Q: The target is the dATP/dGTP diphosphohydrolase N-terminal domain-containing protein from Streptomyces.

Target sequence: MTEAKTTKRPARKAAPVTTILTNVKSTHRTVADKQMPIGGGLNPVKAQRYFAEEADRWAFIKVSRDKAGMPGWDAELLEQLYYALASTDDPETAKFHLENVAAYAVAAIEQLDREAR

Starting minibinder: SVRERFRRWYRRNRPRIRRAVDRAIREGDTRFAELFLYHVERLANIPGGRFPAAARHVRKRLRHLLEKYPDGDPELRELAAEVVEILADA

Modelled complex:
Amino acid sequence: MTEAKTTKRPARKAAPVTTILTNVKSTHRTVADKQMPIGGGLNPVKAQRYFAEEADRWAFIKVSRDKAGMPGWDAELLEQLYYALASTDDPETAKFHLENVAAYAVAAIEQLDREAR
Amino acid sequence: SVRERFRRWYRRNRPRIRRAVDRAIREGDTRFAELFLYHVERLANIPGGRFPAAARHVRKRLRHLLEKYPDGDPELRELAAEVVEILADA
Repeated sequence: MTEAKTTKRPARKAAPVTTILTNVKSTHRTVADKQMPIGGGLNPVKAQRYFAEEADRWAFIKVSRDKAGMPGWDAELLEQLYYALASTDDPETAKFHLENVAAYAVAAIEQLDREAR
Repeated sequence: SVRERFRRWYRRNRPRIRRAVDRAIREGDTRFAELFLYHVERLANIPGGRFPAAARHVRKRLRHLLEKYPDGDPELRELAAEVVEILADA
């Protein structure tokens, strides 16, 4: 005799992305009045080369992990963050990479939420 | 548009890209080949509104790869140079 007692599917909650973005928005409010450049410190333009090389390293790590079937959000996030920091003299490129960082962070939080269930 | 020219170039050259990447990996140019392929494939799939910034990024990375690997696989270098030229107006 099968014991397949089908539990009723729970009512749909707000999409996980919506909840995550609400929390992100709350956090953004705590810093929204601050104005600072993307690159801090004494010589942010000189640091761009170091960030670009670090980003290239993480891009290669990401590609290698993907081929080995061992992807992770860490390489995805680090690559994009370092490319953003390497692009402080090119606002459109920096923005492009920061948008990727934000999107990837949301996806990583969704993954953490799935794993906690 | 630059995007249409690049995507047409990519579709036309997929066999060349695969052969050059595979040969370069066999010959020990793995980092050059895999980063080239990664950047080109990613750009080919980028949403249209994001293409201008992504294209400027990829052009910079491919120029860097050409400088870093002056003795790299000749066809891979030729393909990278072709992309740099196409993206020059991005």

All structures and binding effects discussed here are computed predictions rather than measurements.

The first step changes binder arginine 50 to serine and alanine 53 to serine. What happens?

A: Both original residues lie against target Phe96. Arg50 also hydrogen-bonds to that residue's backbone and to target Asn100, and forms a salt bridge with target Glu99. Predicted affinity is far lower for the double mutant, so the starting design remains the parent sequence. No reliable bound arrangement emerges. Serine is probably too short to replace arginine's network, though the two mutations are not separated.

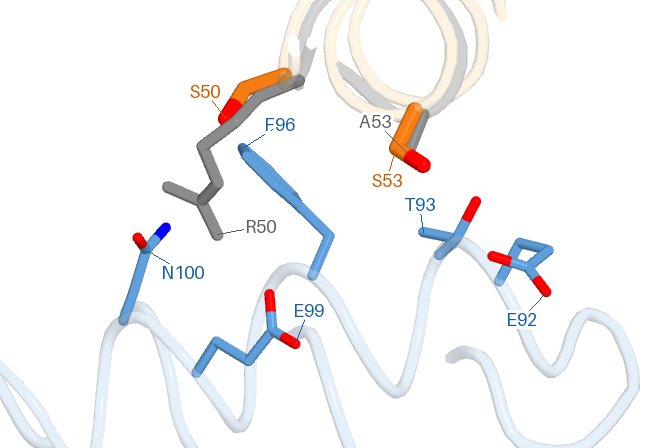
Arginine 50 to serine and alanine 53 to serine near target Phe96, Glu99 and Asn100, with old side chains gray, new ones orange and target residues blue. These views use one predicted model apiece and draw its polar contacts as dashes; some don't hold up in repeat predictions, and the text doesn't count them.

Q: What about binder tyrosine 38 to lysine?

A: Tyr38 rests against target Lys62, Val63 and Glu79, hydrogen-bonding to the glutamate. The mutant scores below the parent sequence and is dropped. Lysine touches target Ala59 and Val63 and pairs with Glu79, but sits near the like charge of Lys62. The salt bridge apparently cannot make up for the lost ring.

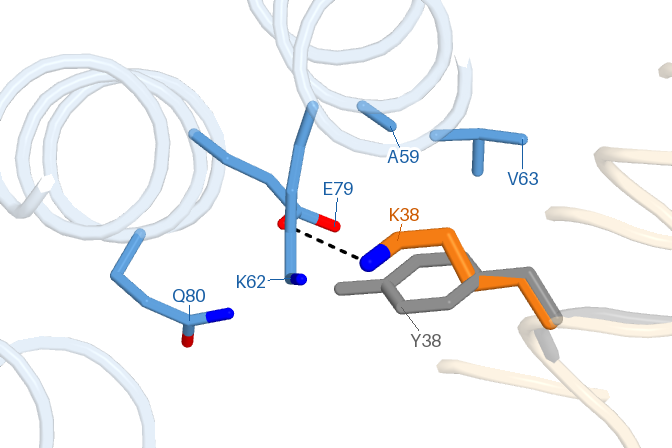
Tyrosine 38 to lysine near target Lys62, Val63 and Glu79.

Q: How do isoleucine 25 to leucine and lysine 60 to arginine fare together?

A: Ile25, in the binder's first helix, grazes target Lys67, while Lys60, in its third, forms a salt bridge with target Asp90. The ranking is essentially unchanged, and neither mutation is kept. Leucine makes no lasting contact, arginine reaches both Asp89 and Asp90 on the target, and binder Thr30 meets target Phe60. These added contacts bring no evident benefit.

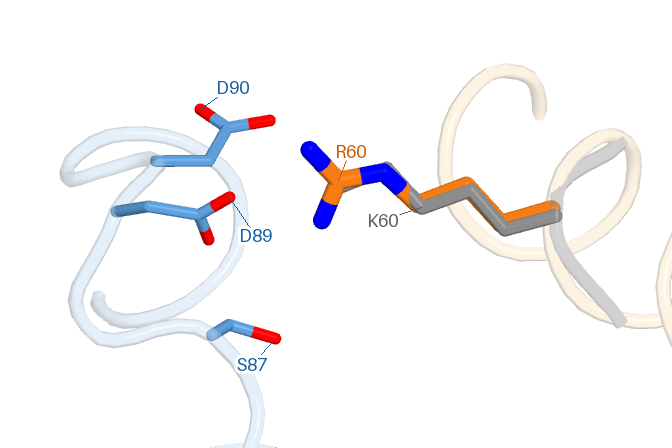
Lysine 60 to arginine near target Asp89 and Asp90.

Q: And glutamate 34 to aspartate, in the binder's second helix?

A: Glu34 lies against target Val63 and Lys67, pairing with the lysine's charge. Aspartate is favored by the calculation and enters the parent sequence. It keeps the salt bridge and the Val63 contact, and now touches target Phe60. Being one carbon shorter may let it fit more snugly while offering the same charge.

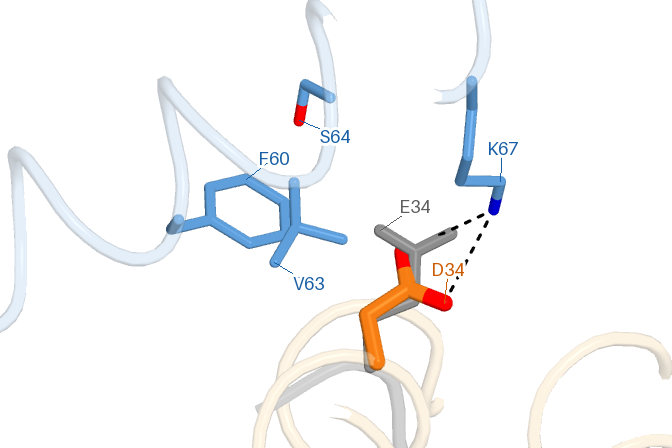
Glutamate 34 to aspartate near target Phe60, Val63 and Lys67.

Q: The next step pairs proline 52 to arginine with alanine 53 to valine. What follows?

A: In the binder's third helix, Pro52 has no stable partner, and Ala53 touches target Phe96. The pair ranks better, and both are carried forward. Arg52 forms a salt bridge with target Glu92, Val53 spreads across target Glu92, Thr93 and Phe96, and binder Arg56 gains a hydrogen bond to Thr93. Charge pairing, broader packing or removing a proline from a helix could each contribute; this step cannot distinguish them.

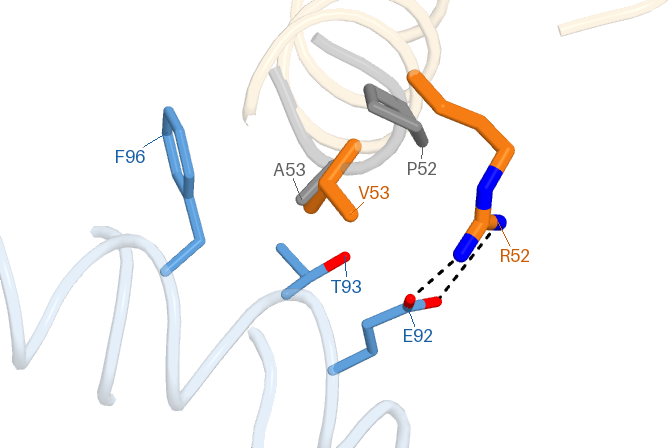
Proline 52 to arginine and alanine 53 to valine near target Glu92, Thr93 and Phe96.

Q: What comes of isoleucine 25 to glycine with alanine 54 to isoleucine?

A: Binder Ile25 only brushes target Lys67, and binder Ala54 sits against target Phe96. This variant scores far below the parent sequence and is discarded. Gly25 has no lasting target contact. Ile54 still meets Phe96, but binder Ile46 loses its contact there, Arg50 its hydrogen bond to the Phe96 backbone, and binder Arg42 its bond to target Tyr104. Extra bulk may wedge the surfaces apart, or glycine may destabilize the first helix.

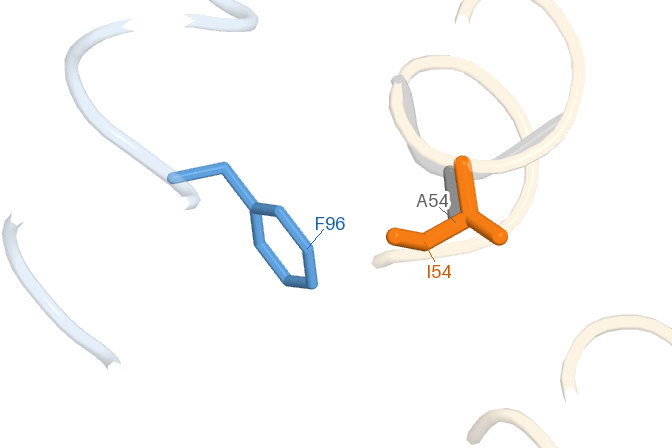
Alanine 54 to isoleucine beside target Phe96.

Q: How does the calculation treat arginine 31 to phenylalanine?

A: Arg31, in the binder's second helix, leans on target Phe60. Predicted affinity is higher with phenylalanine, which joins the parent sequence. The ring contacts target Phe60 and Asp56, and binder Leu35 now reaches Asp56 too. An aromatic neighbor probably suits Phe60 better than a flexible, charged one.

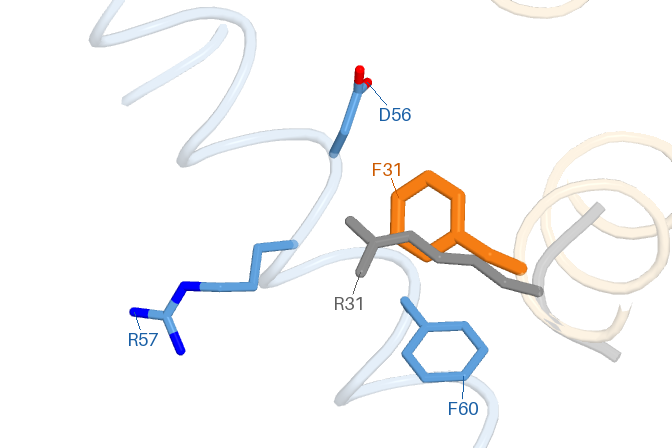
Arginine 31 to phenylalanine near target Asp56, Arg57 and Phe60.

Q: Suppose a step takes binder valine 53 back to alanine?

A: Val53 touches target Glu92, Thr93 and Phe96. The reversal scores about level, so valine stays. Alanine retains Glu92 and Phe96, while its Thr93 contact and binder Arg56's hydrogen bond there disappear. This suggests that the earlier paired gain owes more to proline 52 to arginine.

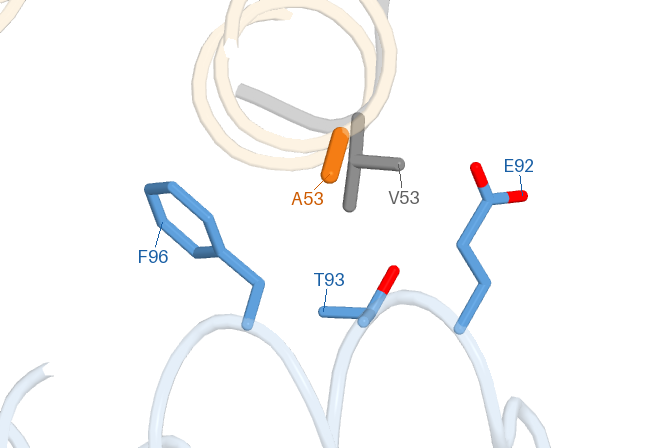
Valine 53 to alanine near target Glu92, Thr93 and Phe96.

Q: What if tyrosine 38 to lysine accompanies valine 53 to alanine?

A: Binder Tyr38 now contacts target Ala59 as well as Lys62, Val63 and Glu79, and Val53 spans target Glu92, Thr93 and Phe96. The combination is disfavored by the calculation and set aside. Lysine pairs with Glu79 but no longer nestles against Lys62; alanine touches only Phe96, and binder Arg56 loses its Thr93 bond. Since alanine alone makes little difference, lysine is the likelier cause.

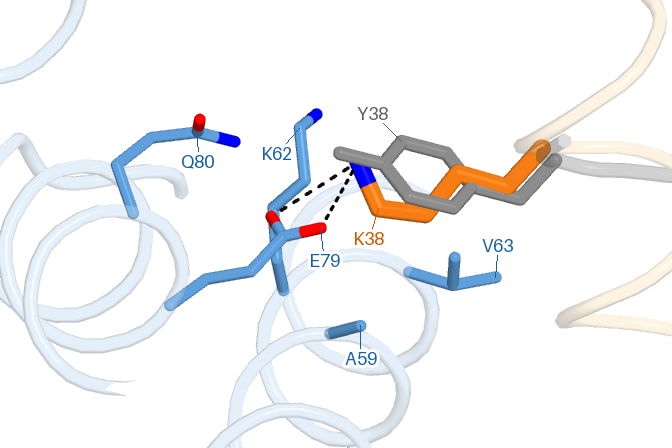
Tyrosine 38 to lysine near target Ala59, Lys62, Val63 and Glu79.

Q: And tyrosine 38 to lysine alone, in the current parent sequence?

A: The binder's tyrosine has those same neighbors and its hydrogen bond to target Glu79. The mutation is again expected to hurt, and Tyr38 stays. Lysine keeps target Ala59 and Val63 and bridges to Glu79, yet this site seems to prefer a broad ring with a polar tip.

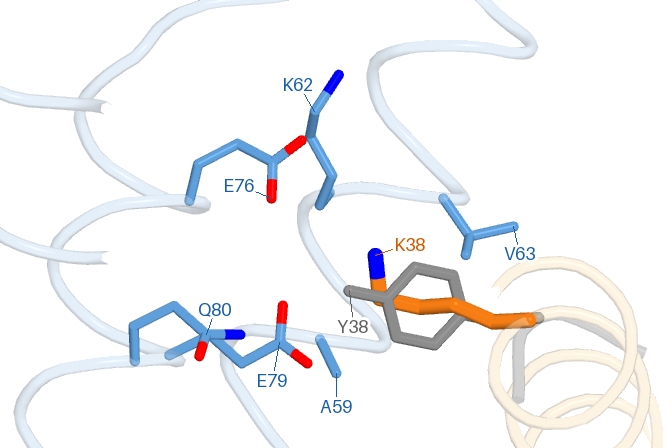
Tyrosine 38 to lysine near target Lys62, Val63, Glu76 and Glu79.

Q: What does valine 2 to threonine do?

A: Val2, in the binder's first helix, has no persistent contact with the target. Predicted affinity hardly moves, and the mutation is not adopted. Threonine finds no partner either, as expected of a similarly sized residue away from the interface.

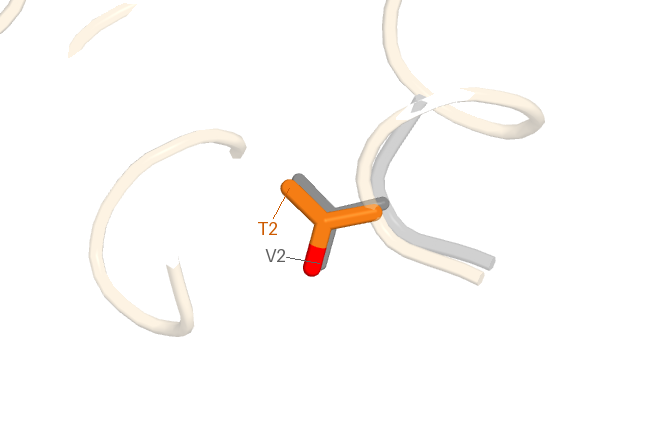
Valine 2 to threonine, with no target residue close enough to draw.

Q: How about arginine 42 to glutamate with leucine 76 to valine?

A: Binder Arg42 hydrogen-bonds to target Tyr104, while Leu76, in the binder's fourth helix, does not engage the target. The pair ranks far worse and is rejected. Glu42 merely skims target Lys62, and Val76 remains unengaged. Binder Thr30 also parts from target Phe60, and binder Leu35 from target Asp56. The charge reversal may shift the second helix, though valine could also disturb the binder's own fold.

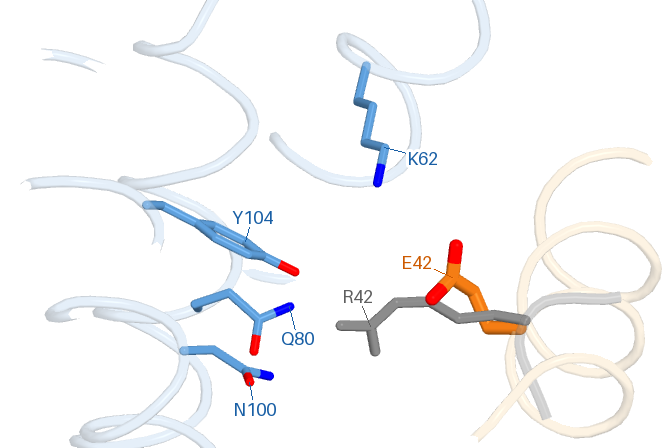
Arginine 42 to glutamate near target Lys62, Gln80 and Tyr104.

Q: What is the effect of binder aspartate 89 to glycine?

A: This residue lies near the end of the fourth helix without a regular target partner. The calculation is indifferent, and the parent sequence stands. Glycine also stays clear of the target, and flexibility so near the terminus probably costs little.

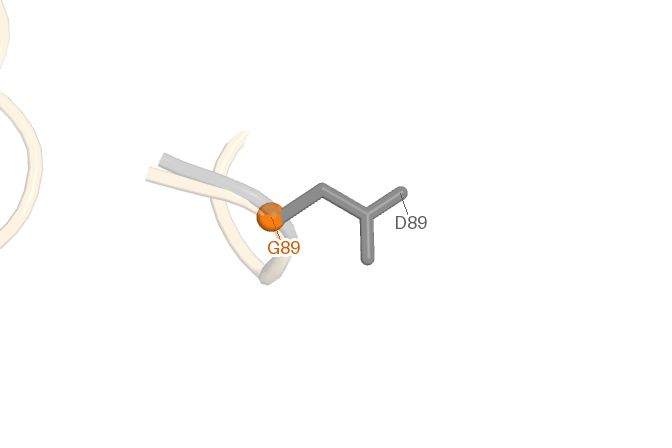
Binder aspartate 89 to glycine, with no target residue within drawing range.

Q: And histidine 39 to leucine?

A: His39, in the binder's second helix, makes only glancing contact with target Tyr83. Leucine scores below the parent sequence, so histidine is retained. The new side chain has no stable target contact, but losing so faint a touch does not readily explain the result.

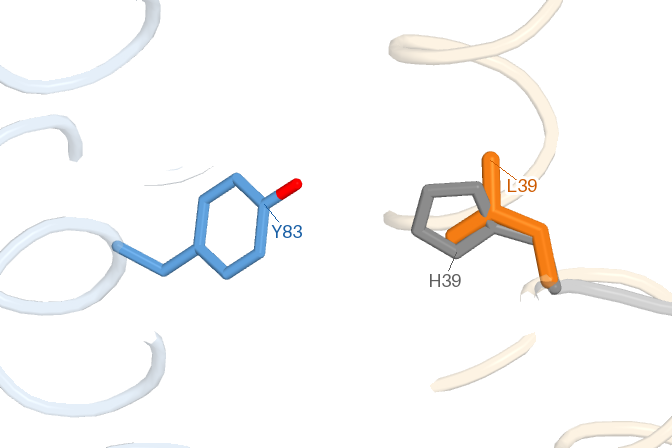
Histidine 39 to leucine beside target Tyr83.

Q: Where does threonine 30 to aspartate with tyrosine 38 to lysine land?

A: Binder Thr30 rests on target Phe60, and Tyr38 occupies its site among target Ala59, Lys62, Val63 and Glu79. Predicted affinity is lower, and neither mutation is kept. Asp30 still meets Phe60, while lysine again trades the ring's packing for a Glu79 salt bridge. That trade could account for the decline, leaving aspartate's own effect unclear.

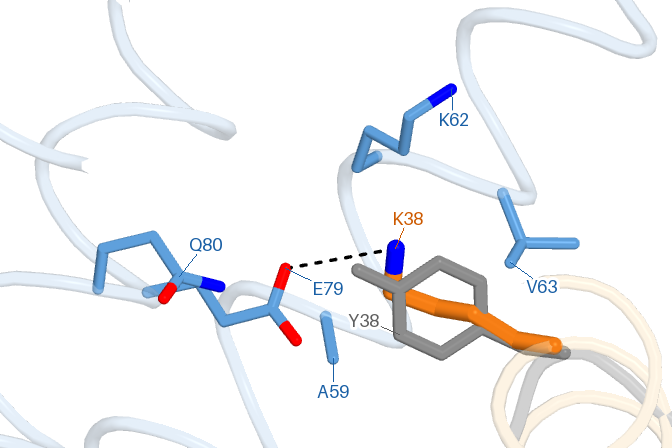
Tyrosine 38 to lysine near target Ala59, Val63 and Glu79.

Q: What happens with binder valine 53 to isoleucine?

A: Valine covers target Glu92, Thr93 and Phe96. Isoleucine ranks about the same and is not taken up. It touches the same residues, so its extra carbon appears to be accommodated without adding anything useful.

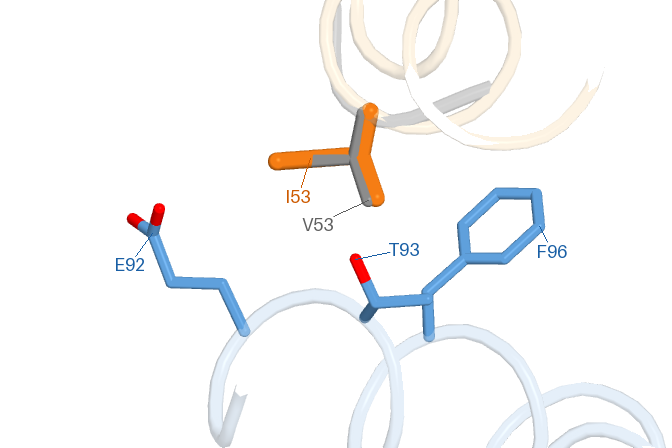
Valine 53 to isoleucine near target Glu92, Thr93 and Phe96.

Q: And binder arginine 56 to lysine?

A: Arg56 forms salt bridges with target Asp90 and Glu92 and a hydrogen bond with Thr93. The swap is expected neither to help nor to hurt, and arginine remains. Lysine preserves both bridges, although the hydrogen bond and binder Val53's contact with Thr93 vanish. Either positive side chain seems to serve.

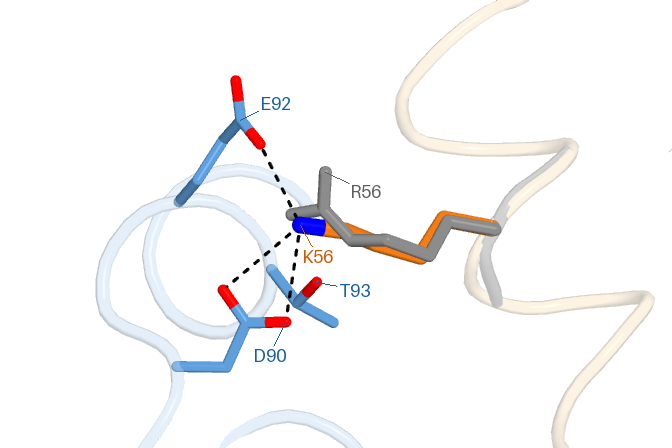
Arginine 56 to lysine near target Asp90, Glu92 and Thr93.

Q: Which design ranks best overall?

A: It carries glutamate 34 to aspartate, proline 52 to arginine, alanine 53 to valine and arginine 31 to phenylalanine. It ranks far better than the start, and its interface is predicted with confidence.

Final sequence: SVRERFRRWYRRNRPRIRRAVDRAIREGDTFFADLFLYHVERLANIPGGRFRVAARHVRKRLRHLLEKYPDGDPELRELAAEVVEILADA

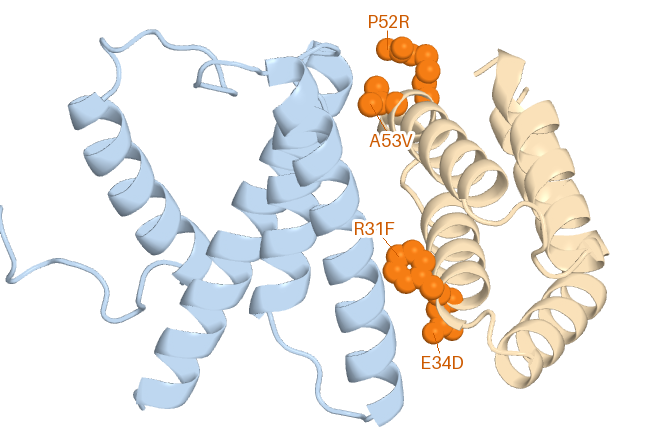
The final complex, with the target pale blue, the binder pale orange and side chains that differ from the start as orange spheres.

Q: What does this target want from a binder?

A: The predictions favor an interface carried by the binder's second and third helices. On the second, they favor an aromatic ring at 31 against target Phe60, a short acid at 34 beside target Lys67, and tyrosine at 38 reaching target Glu79. Binder Leu35 adds nonpolar packing, and Arg42 bonds to target Tyr104.

On the third, the favored design surrounds target Phe96 with binder Arg50, a small Ala54 and alanine, valine or isoleucine at 53, joined by Ile46 from the loop. Positive side chains at 50, 52 and 56 meet the target's acidic Glu99, Glu92 and Asp90. Binder His57 and Arg61 contact target Tyr83 and bond to target His97 and Asp56 respectively, though no step tests them.

The predictions disfavor lysine at binder position 38 and leucine at 39. They strongly disfavor serines at 50 and 53, glycine at 25 with isoleucine at 54, and glutamate at 42 with valine at 76, each assessed only as a pair.